User: The target is a dinitrogenase iron-molybdenum cofactor biosynthesis domain-containing protein from Desulfuromonadales.

Target sequence: MLIAVATSSGQEVDLHFGKTSIFTLFDVTEQSVCRLNEVEVAQYCTSDPNHTEHEQRFSAIAKCLDGCRAVVCVQIGDLPRMSLAEAGIQAFTAQGPVEDALHNAFVLLSAGGC

Starting binder sequence: GRRRLRRKYRRAARRIRNQFRRLRRRFSGRSARFARRLRRVYAFALYQFEQQFFNALESDDDELDDDAAERFIRRAARSVVSQLTAFANAQ

In silico complex, binder last:
Amino acid sequence: MLIAVATSSGQEVDLHFGKTSIFTLFDVTEQSVCRLNEVEVAQYCTSDPNHTEHEQRFSAIAKCLDGCRAVVCVQIGDLPRMSLAEAGIQAFTAQGPVEDALHNAFVLLSAGGC
Amino acid sequence: GRRRLRRKYRRAARRIRNQFRRLRRRFSGRSARFARRLRRVYAFALYQFEQQFFNALESDDDELDDDAAERFIRRAARSVVSQLTAFANAQ
């Protein structure tokens, strides 16, 4: 199961969905968490006060996360969370160890019965 | 509006909590480790559900249709209840 994490170190969930320019991908099984690669993304939230077109920024991020079952971050707004859900990607919020967050997410995703 | 949505949220959160209590009773003969894992998964799942709802309530964005929000809340709660039950049964 492929899960993306907003992490600066690969060890801690410490980045907000909208503020990260990178996601680290993990292959998660019942027995293991395996770090794979990083994908670069354009930030969903920018410091530009006139920023618009959240849908276009979201679409670019969704392409980078293609094949992921979930995203883990410290925080995510409602619009991107719902847009991820429409793309079949469940968002989880967590802080602390990546391995703990990924284990909990895997359990919930596997129990959901696909 | 928002008053109706808050009532639906509270009802849904209660369903999740009640399912956790039922599972805790059903599997009360299991180890302390199992009980701690069940509580941790419950806390994690409930936190996810609450964060979704509180973000929606605090948003200045009124684009969320009330009927769509109610369906989303009901579906999310049903999914969490199912996930908790399957987790407990698989242990």
């Amino acid at each position: 199961m492929l899960i993306a994490v907003a992490t600066s170190s690969g060890q801690e969930v410490d980045l907000h969905f909208g503020k990260t320019s990178i996601f680290t991908l993990f292959d998660v099984t019942e027995q293991s968490v395996c770090r794979l690669n990083e994908v670069e993304v354009a930030q969903y939230c920018t410091s530009d006060p006139n920023h618009t077109e959240h849908e276009q920024r979201f679409s670019a991020i969704a392409k980078c996360l293609d094949g992921c079952r979930a995203v883990v971050c410290v925080q995510i707004g409602d619009l991107p969370r719902m847009s991820l859900a429409e793309a079949g990607i469940q968002a989880f919020t967590a802080q602390g160890p990546v391995e703990d967050a990924l284990h909990n997410a895997f359990v919930l995703l596997s129990a959901g019965g696909c | 509006g928002r008053r109706r949505l808050r009532r639906k949220y509270r009802r849904a959160a209660r369903r999740i909590r009640n399912q956790f209590r039922r599972l805790r009773r059903r599997f009360s003969g299991r180890s302390a480790r199992f009980a701690r894992r069940l509580r941790r998964v419950y806390a994690f799942a409930l936190y996810q559900f609450e964060q979704q709802f509180f973000n929606a309530l605090e948003s200045d964005d009124d684009e969320l249709d009330d009927d769509a929000a109610e369906r989303f809340i009901r579906r999310a709660a049903r999914s969490v209840v199912s996930q908790l039950t399957a987790f407990a049964n698989a242990q």

Expert: All structures and binding effects discussed here are inferred by computation, not observed in experiments.

User: The first mutant carries Arg40Ser and Ser79Gln. The starting binder has no reliable pose, so neither old residue has known contacts. I'm curious whether this leaves the target bound more firmly.

Expert: Yes, far more firmly, by prediction. Ser40, on the binder's second helix, hydrogen-bonds to target Asn104, while Gln79, on the third, makes no lasting contact. A small polar residue may fit where arginine cannot, though neither substitution appears alone. This mutant becomes the parent, the design that further substitutions build on.

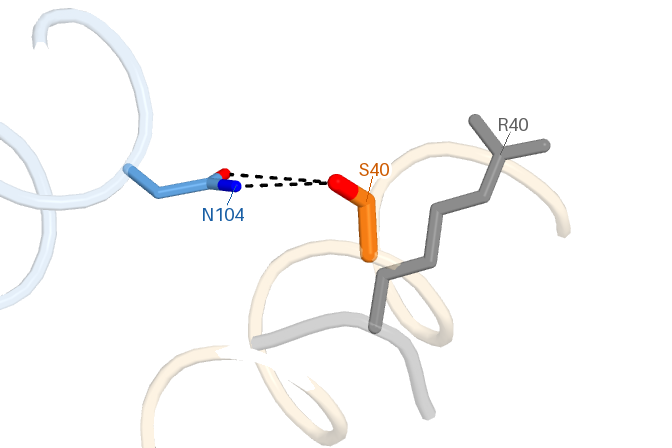
Arg40Ser beside target Asn104, with the old side chain gray, the new one orange and target residues blue. These views use one predicted model apiece and draw its polar contacts as dashes; the discussion ignores those that don't recur across predictions.

User: Binder Gln48 rests on target Phe92 and hydrogen-bonds to Thr93's backbone, and Gln83 contacts target Leu108 and Ala111. Glu58 touches nothing, and Ser59 grazes target Asp78. With Gln48Asn, Glu58Arg, Ser59Asn and Gln83Ala, is binding tightened or loosened?

Expert: Tightened, by the look of the prediction, and all four carry forward. Asn48 keeps the old contacts and adds a hydrogen bond to target Thr93's side chain, while Ala83 touches only Leu108. Arg58 and Asn59 gain nothing. Shorter side chains may let the helices sit closer.

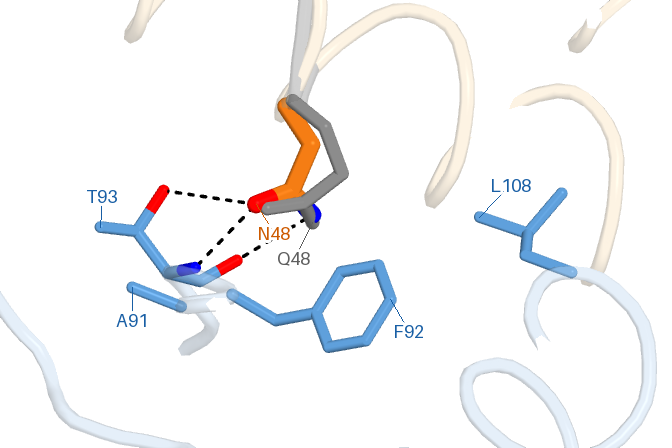
Gln48Asn with target Ala91, Phe92, Thr93 and Leu108.

User: Binder Phe44 nestles among target Phe92, Ala94, Ala101, Asn104, Ala105 and Leu108, and Asn48 holds Thr93. Asn55 brushes target Ile76, Asp78 and Arg81, and Ala56's backbone bonds to Asp78. How would Phe44Ile, Asn48Tyr, Asn55Tyr and Ala56Tyr change engagement?

Expert: They greatly weaken predicted engagement, leaving no dependable pose. Isoleucine may underfill the largely hydrophobic pocket, and three tyrosines may crowd the interface. The parent stays.

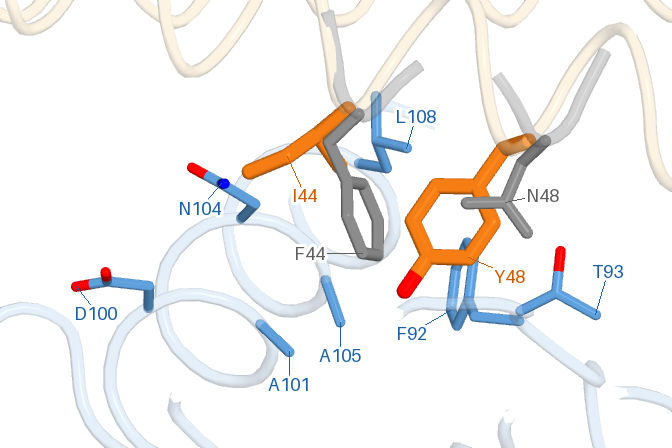
Phe44Ile and Asn48Tyr overlaid on the parent's pose, near target Phe92, Thr93, Asn104 and Leu108.

User: Will Phe44Gln, in that pocket, and Gln52Arg, which replaces a residue lying against target Arg81, let the binder engage more strongly?

Expert: No, far less strongly in the model, which finds no convincing pose. Glutamine would bury a polar group among nonpolar ones, and arginine could repel target Arg81. Both are dropped.

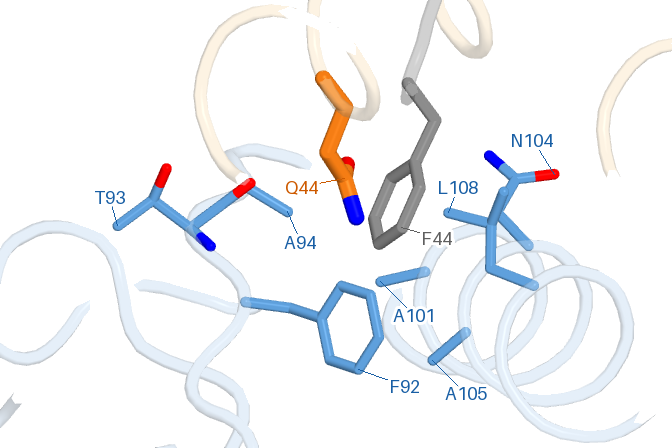
Phe44Gln among target Phe92, Ala94, Ala101, Ala105 and Leu108.

User: Take Phe44Leu in the pocket, Asn55Gln near target Asp78, Arg58Ile at a position without contacts, and Phe87Tyr, whose old ring leans on target Val107. Is this mutant an improvement or a regression?

Expert: A large predicted regression, without a settled pose, so the parent stands. Leucine is hydrophobic but lacks phenylalanine's broad, flat ring, which may matter, although the other substitutions could contribute.

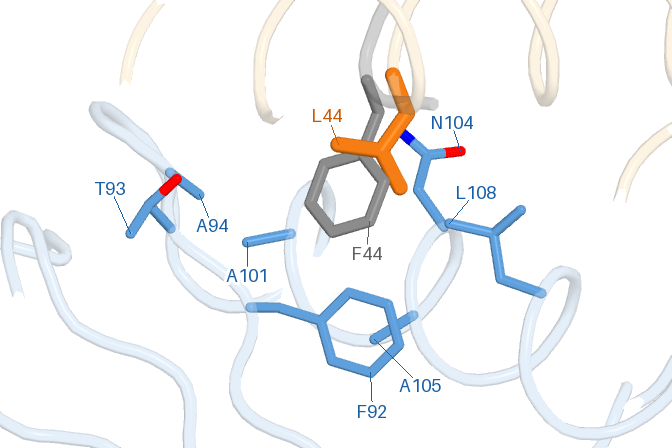
Phe44Leu among target Phe92, Ala94, Ala101, Ala105 and Leu108.

User: Binder Glu50 touches nothing, Gln51 skims target Thr93, Gln52 lies against target Arg81, and Asn55 brushes that arginine and Asp78. Do Glu50Arg, Gln51Glu, Gln52Glu and Asn55Thr leave the target bound more firmly?

Expert: Yes, more firmly, as computed, making this the new parent. Glu52 forms a salt bridge with target Arg81 and a hydrogen bond to Gln90. Thr55 hydrogen-bonds to target Asp78 and packs against it, Arg81 and Met82. Glu51 barely reaches the target, and Arg50 stays clear. Binder Asn59 gains contact with Met82, while Asn48 loses its bond to Thr93's side chain. Better charge matching and closer packing probably outweigh that loss.

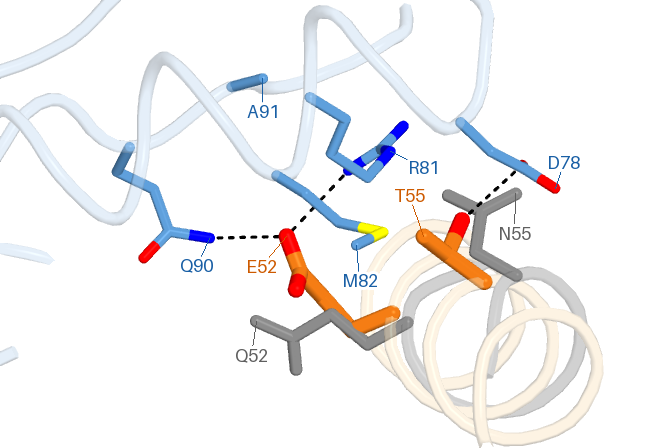
Asn55Thr and Gln52Glu near target Asp78, Arg81, Met82 and Gln90, with the old binder overlaid on the new pose.

User: Binder Asn59 now bonds to target Asp78 and touches Met82, Phe44 fills its pocket, and Phe87 meets target Val107. With Phe44Leu, Asn59Arg and Phe87Tyr, does binding tighten or loosen?

Expert: It appears to loosen greatly, with no trustworthy pose predicted, and the mutant is set aside. Leu44 and Tyr87 have appeared together before, so either could be responsible.

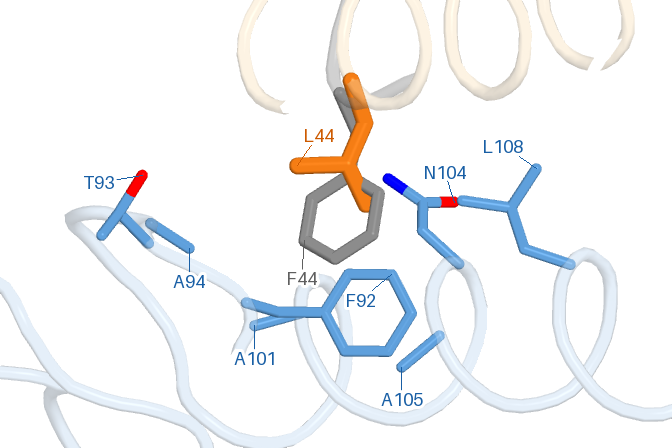
Phe44Leu near target Phe92, Ala94, Asn104 and Leu108.

User: How would Phe44Leu, Glu51Arg, Glu52Tyr and Phe87Val change engagement? The binder's glutamates sit by target Arg81, and its phenylalanines contact the pocket and Val107.

Expert: They sharply weaken modelled engagement, and the pose becomes uncertain. Besides losing both rings, the binder gives up a salt bridge and puts a positive charge near target Arg81. None is kept.

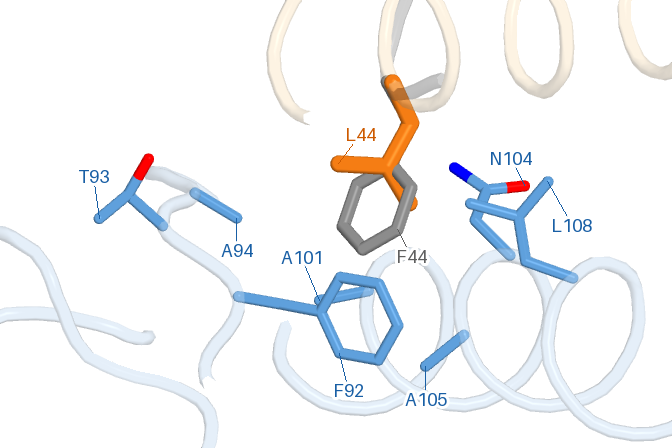
Phe44Leu overlaid on the parent's pose, near target Phe92, Ala94 and Leu108.

User: Binder Leu57 and Ala86 have no steady contacts, and Ser82 just reaches target Ala111. Will Leu57Ile, Ser82Arg and Ala86Met let it engage more strongly?

Expert: No, about as strongly, the prediction says, so the parent remains. Arg82 hydrogen-bonds to target Ala111's backbone, Met86 packs against that alanine, and Ile57 stays clear. Binder Asn48 also regains its bond to Thr93's side chain. Contacts at the exposed rim may be worth little.

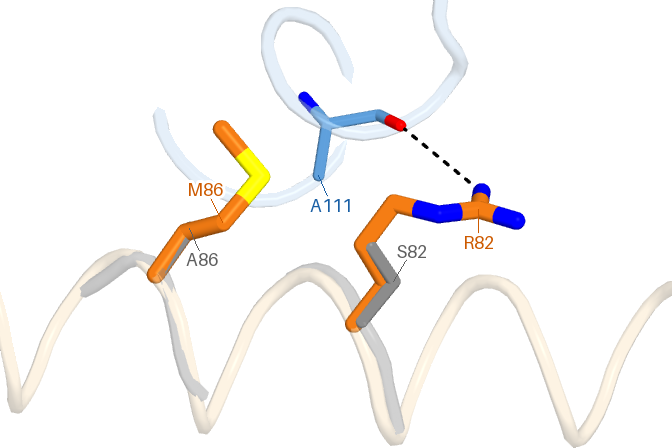
Ser82Arg and Ala86Met beside target Ala111.

User: Binder Thr55 and Asn59 both hydrogen-bond to target Asp78, and Ala83 sits against target Leu108. Are Thr55Tyr, Asn59His and Ala83Phe an improvement or a regression?

Expert: A large regression in predicted binding, and they are discarded. Tyr55 and His59 still touch target Asp78, but both hydrogen bonds disappear. Phe83 meets target Val107 instead of Leu108, and binder Val41 loses contact with Val107. The bulky rings may disturb both ends of the interface.

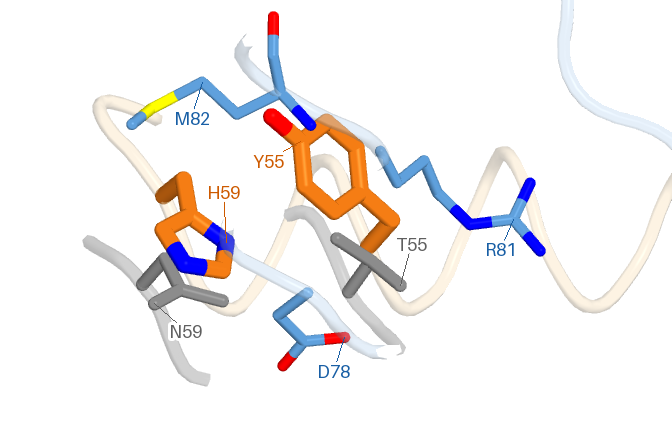
Thr55Tyr and Asn59His with target Asp78, Arg81 and Met82.

User: Binder Val41 touches target Val107, Asn48 contacts Phe92 and Thr93's backbone, and Glu52 pairs with Arg81 and Gln90. I wonder whether Val41Ile, Asn48Ala and Glu52Lys leave the target held more firmly.

Expert: No, just as firmly, by computation, and the parent is unchanged. Ile41 keeps target Val107, Ala48 keeps only Phe92, and Lys52 has no steady partner. Binder Arg37 and Phe87 pick up target His103, while Phe44 loses Ala101. Either the gains compensate or the lost polar contacts are dispensable.

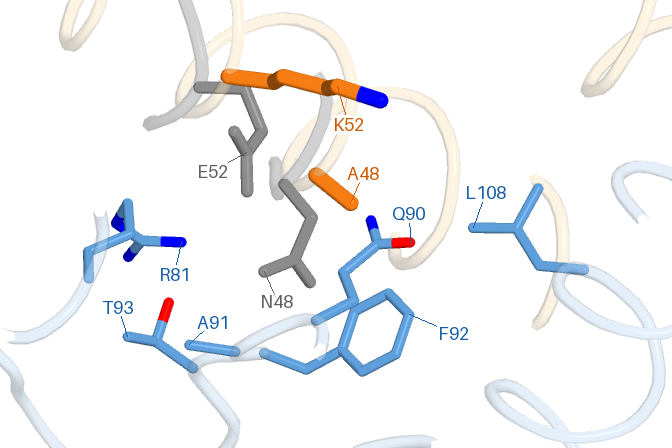
Asn48Ala and Glu52Lys near target Arg81, Gln90, Phe92 and Thr93.

User: Binder Glu52 bridges to target Arg81, Gln79 grazes Cys114, and Ala83 touches Leu108. With Glu52Gln, Gln79Tyr and Ala83Trp, is binding tightened or loosened?

Expert: Much loosened, going by the model, so these are left behind. Gln52 loses the bridge, Tyr79 rests on target Gly112, and Trp83 contacts target Val107, Leu108 and Ala111, with a hydrogen bond to Val107's backbone. Since lysine was tolerated at 52, added bulk on the third helix is the likelier cause, despite the extra contacts.

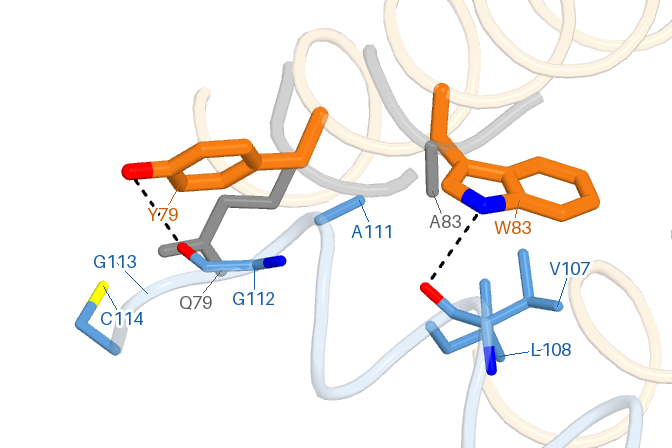
Ala83Trp and Gln79Tyr near target Val107, Leu108, Ala111 and Gly112.

User: Binder Arg58 forms a salt bridge with target Asp78 in the current parent, Asn48 bonds to Thr93, and Phe44 occupies the pocket. How would Phe44Leu, Asn48Ala and Arg58Lys change engagement?

Expert: They weaken it severely in the prediction, which yields no clear pose, and the parent stays. Ala48 was tolerated earlier and lysine preserves the charge, so suspicion falls mainly on Leu44.

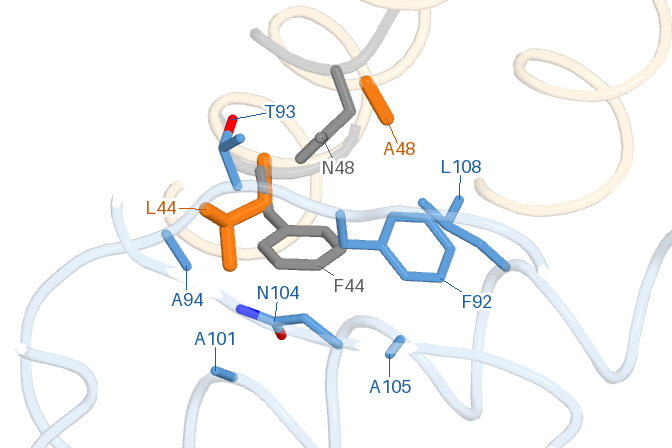
Phe44Leu and Asn48Ala overlaid on the parent's pose, near target Phe92, Thr93 and Leu108.

User: Will Val41Tyr and Ala83Leu, replacing residues that touch target Val107 and Leu108 respectively, let the binder engage more strongly?

Expert: No, it is expected to engage far less strongly, and neither is kept. Tyr41 spreads over target Asn104, Val107 and Leu108, and Leu83 contacts Leu108 and Ala111. Binder Arg36 and Arg37 gain salt bridges to target Asp100, but Phe44 loses Ala101. Larger side chains may wedge the binder out of its best position.

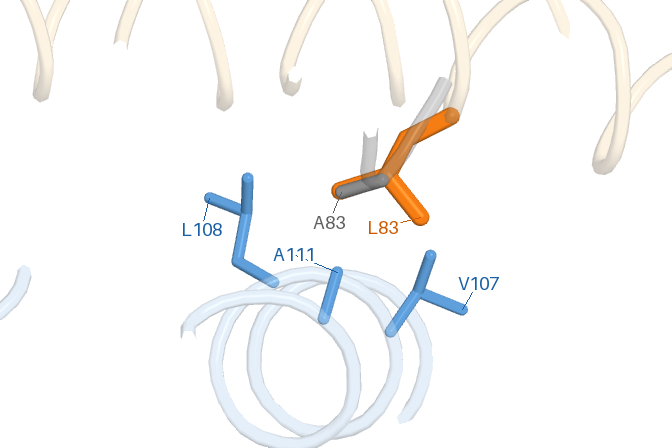
Ala83Leu with target Val107, Leu108 and Ala111.

User: Binder Tyr47 lies on target Thr93, Glu51 skims Arg81 and Thr93, and Arg58 pairs with Asp78. Is the Tyr47Gln, Glu51Asp and Arg58Lys mutant an improvement or a regression?

Expert: Neither; it is predicted to perform on par, so the parent holds. Gln47 and Asp51 hydrogen-bond to target Thr93, Asp51 bridges to Arg81, and Lys58 keeps Asp78, while binder Phe44 loses Ala101. The new polar bonds may only replace bonds to water.

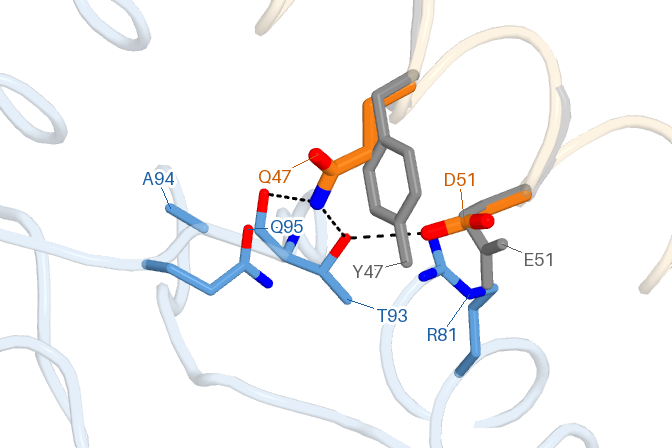
Tyr47Gln and Glu51Asp near target Arg81 and Thr93.

User: Binder Lys8 and Val81 make no stable target contacts, while Tyr47 rests on target Thr93. Do Lys8Glu, Tyr47Leu and Val81Arg leave the target bound more firmly?

Expert: Yes, more firmly, according to the model, and this becomes the parent. Leu47 still packs on target Thr93, and the binder's Glu8 and Arg81 stay off the target. The contacts don't explain the gain.

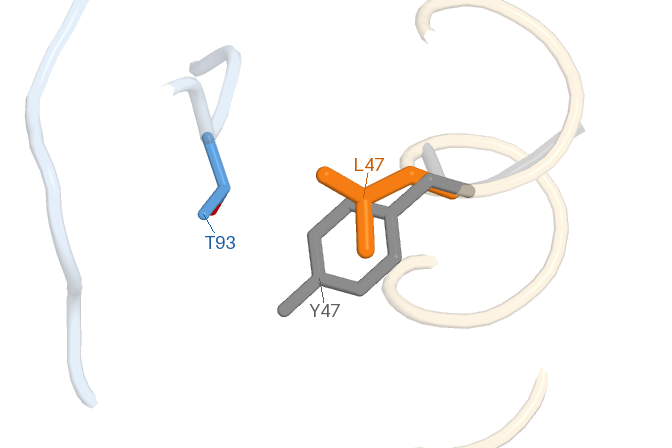
Tyr47Leu beside target Thr93.

User: With Phe44Trp in the pocket, and Glu52Asp at the contact with target Arg81 and Gln90, is binding tightened or loosened?

Expert: Greatly loosened, it seems from the prediction, so both are dropped. Asp52 keeps both partners, and binder Glu51 settles against target Thr93. Trp44 stays in the pocket but loses target Leu108, and binder Ser40 loses its backbone bond to Asn104. Tryptophan is probably too large.

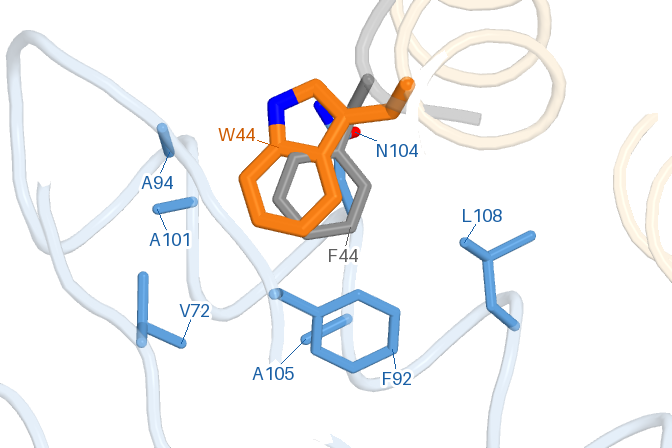
Phe44Trp among target Val72, Phe92, Ala94, Asn104 and Leu108.

User: How would Gln19Arg, Ser28Ala, Asp61Pro and Asp67Ala change engagement? These binder residues, in the first helix, loops and third helix, have no steady target contacts.

Expert: They leave predicted engagement essentially unchanged and are not adopted. Binder Asn59 packs against target Asp78, but the new residues stay off the interface, which probably explains the tie.

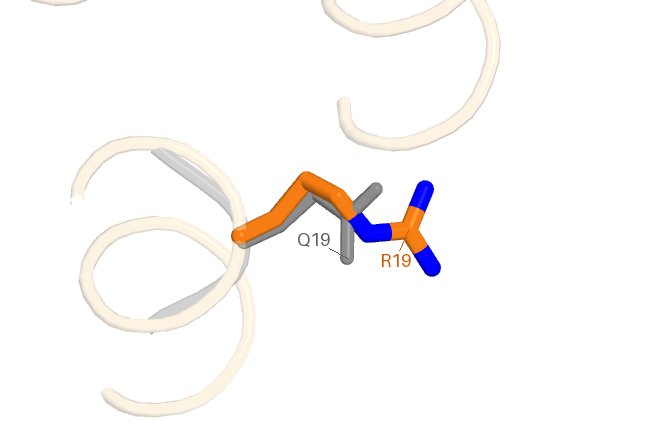
Gln19Arg, with no target residue close enough to draw.

User: Which design is best overall, and what does this target want?

Expert: The best is the parent that gained Lys8Glu, Tyr47Leu and Val81Arg, predicted to bind far better than the start and with a confident interface.

Final binder sequence: GRRRLRREYRRAARRIRNQFRRLRRRFSGRSARFARRLRSVYAFALLNFREEFFTALRNDDDELDDDAAERFIRRAARQVRSALTAFANAQ

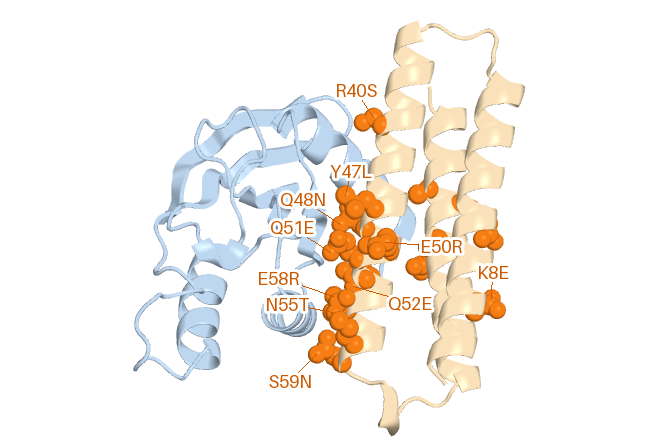
The final complex, with the target pale blue, the binder pale orange and side chains that differ from the start as orange spheres.

The predictions favor an interface carried by the binder's second helix, with Phe44 in the pocket between target Phe92 and the helix bearing Ala101 to Leu108. Every mutant replacing it fares far worse, though always with other substitutions. Around it they favor compact side chains on the binder: Ser40 bonding to target Asn104, Val41 on Val107, and Ala45 and Ala83 on Leu108. Binder Phe87 also covers Val107, and Leu47 and Asn48 meet target Thr93.

At the polar end, they favor binder Thr55 and Asn59 hydrogen-bonding to target Asp78, a positive residue at 58 pairing with it, and acidic residues at 51 and 52 facing target Arg81. Positions 48 and 52 nevertheless tolerate some change.

The predictions argue against replacing Phe44, putting tyrosine at 41 or 55, or enlarging Ala83. Extra contacts alone do not ensure stronger predicted binding, especially when bulky side chains supply them.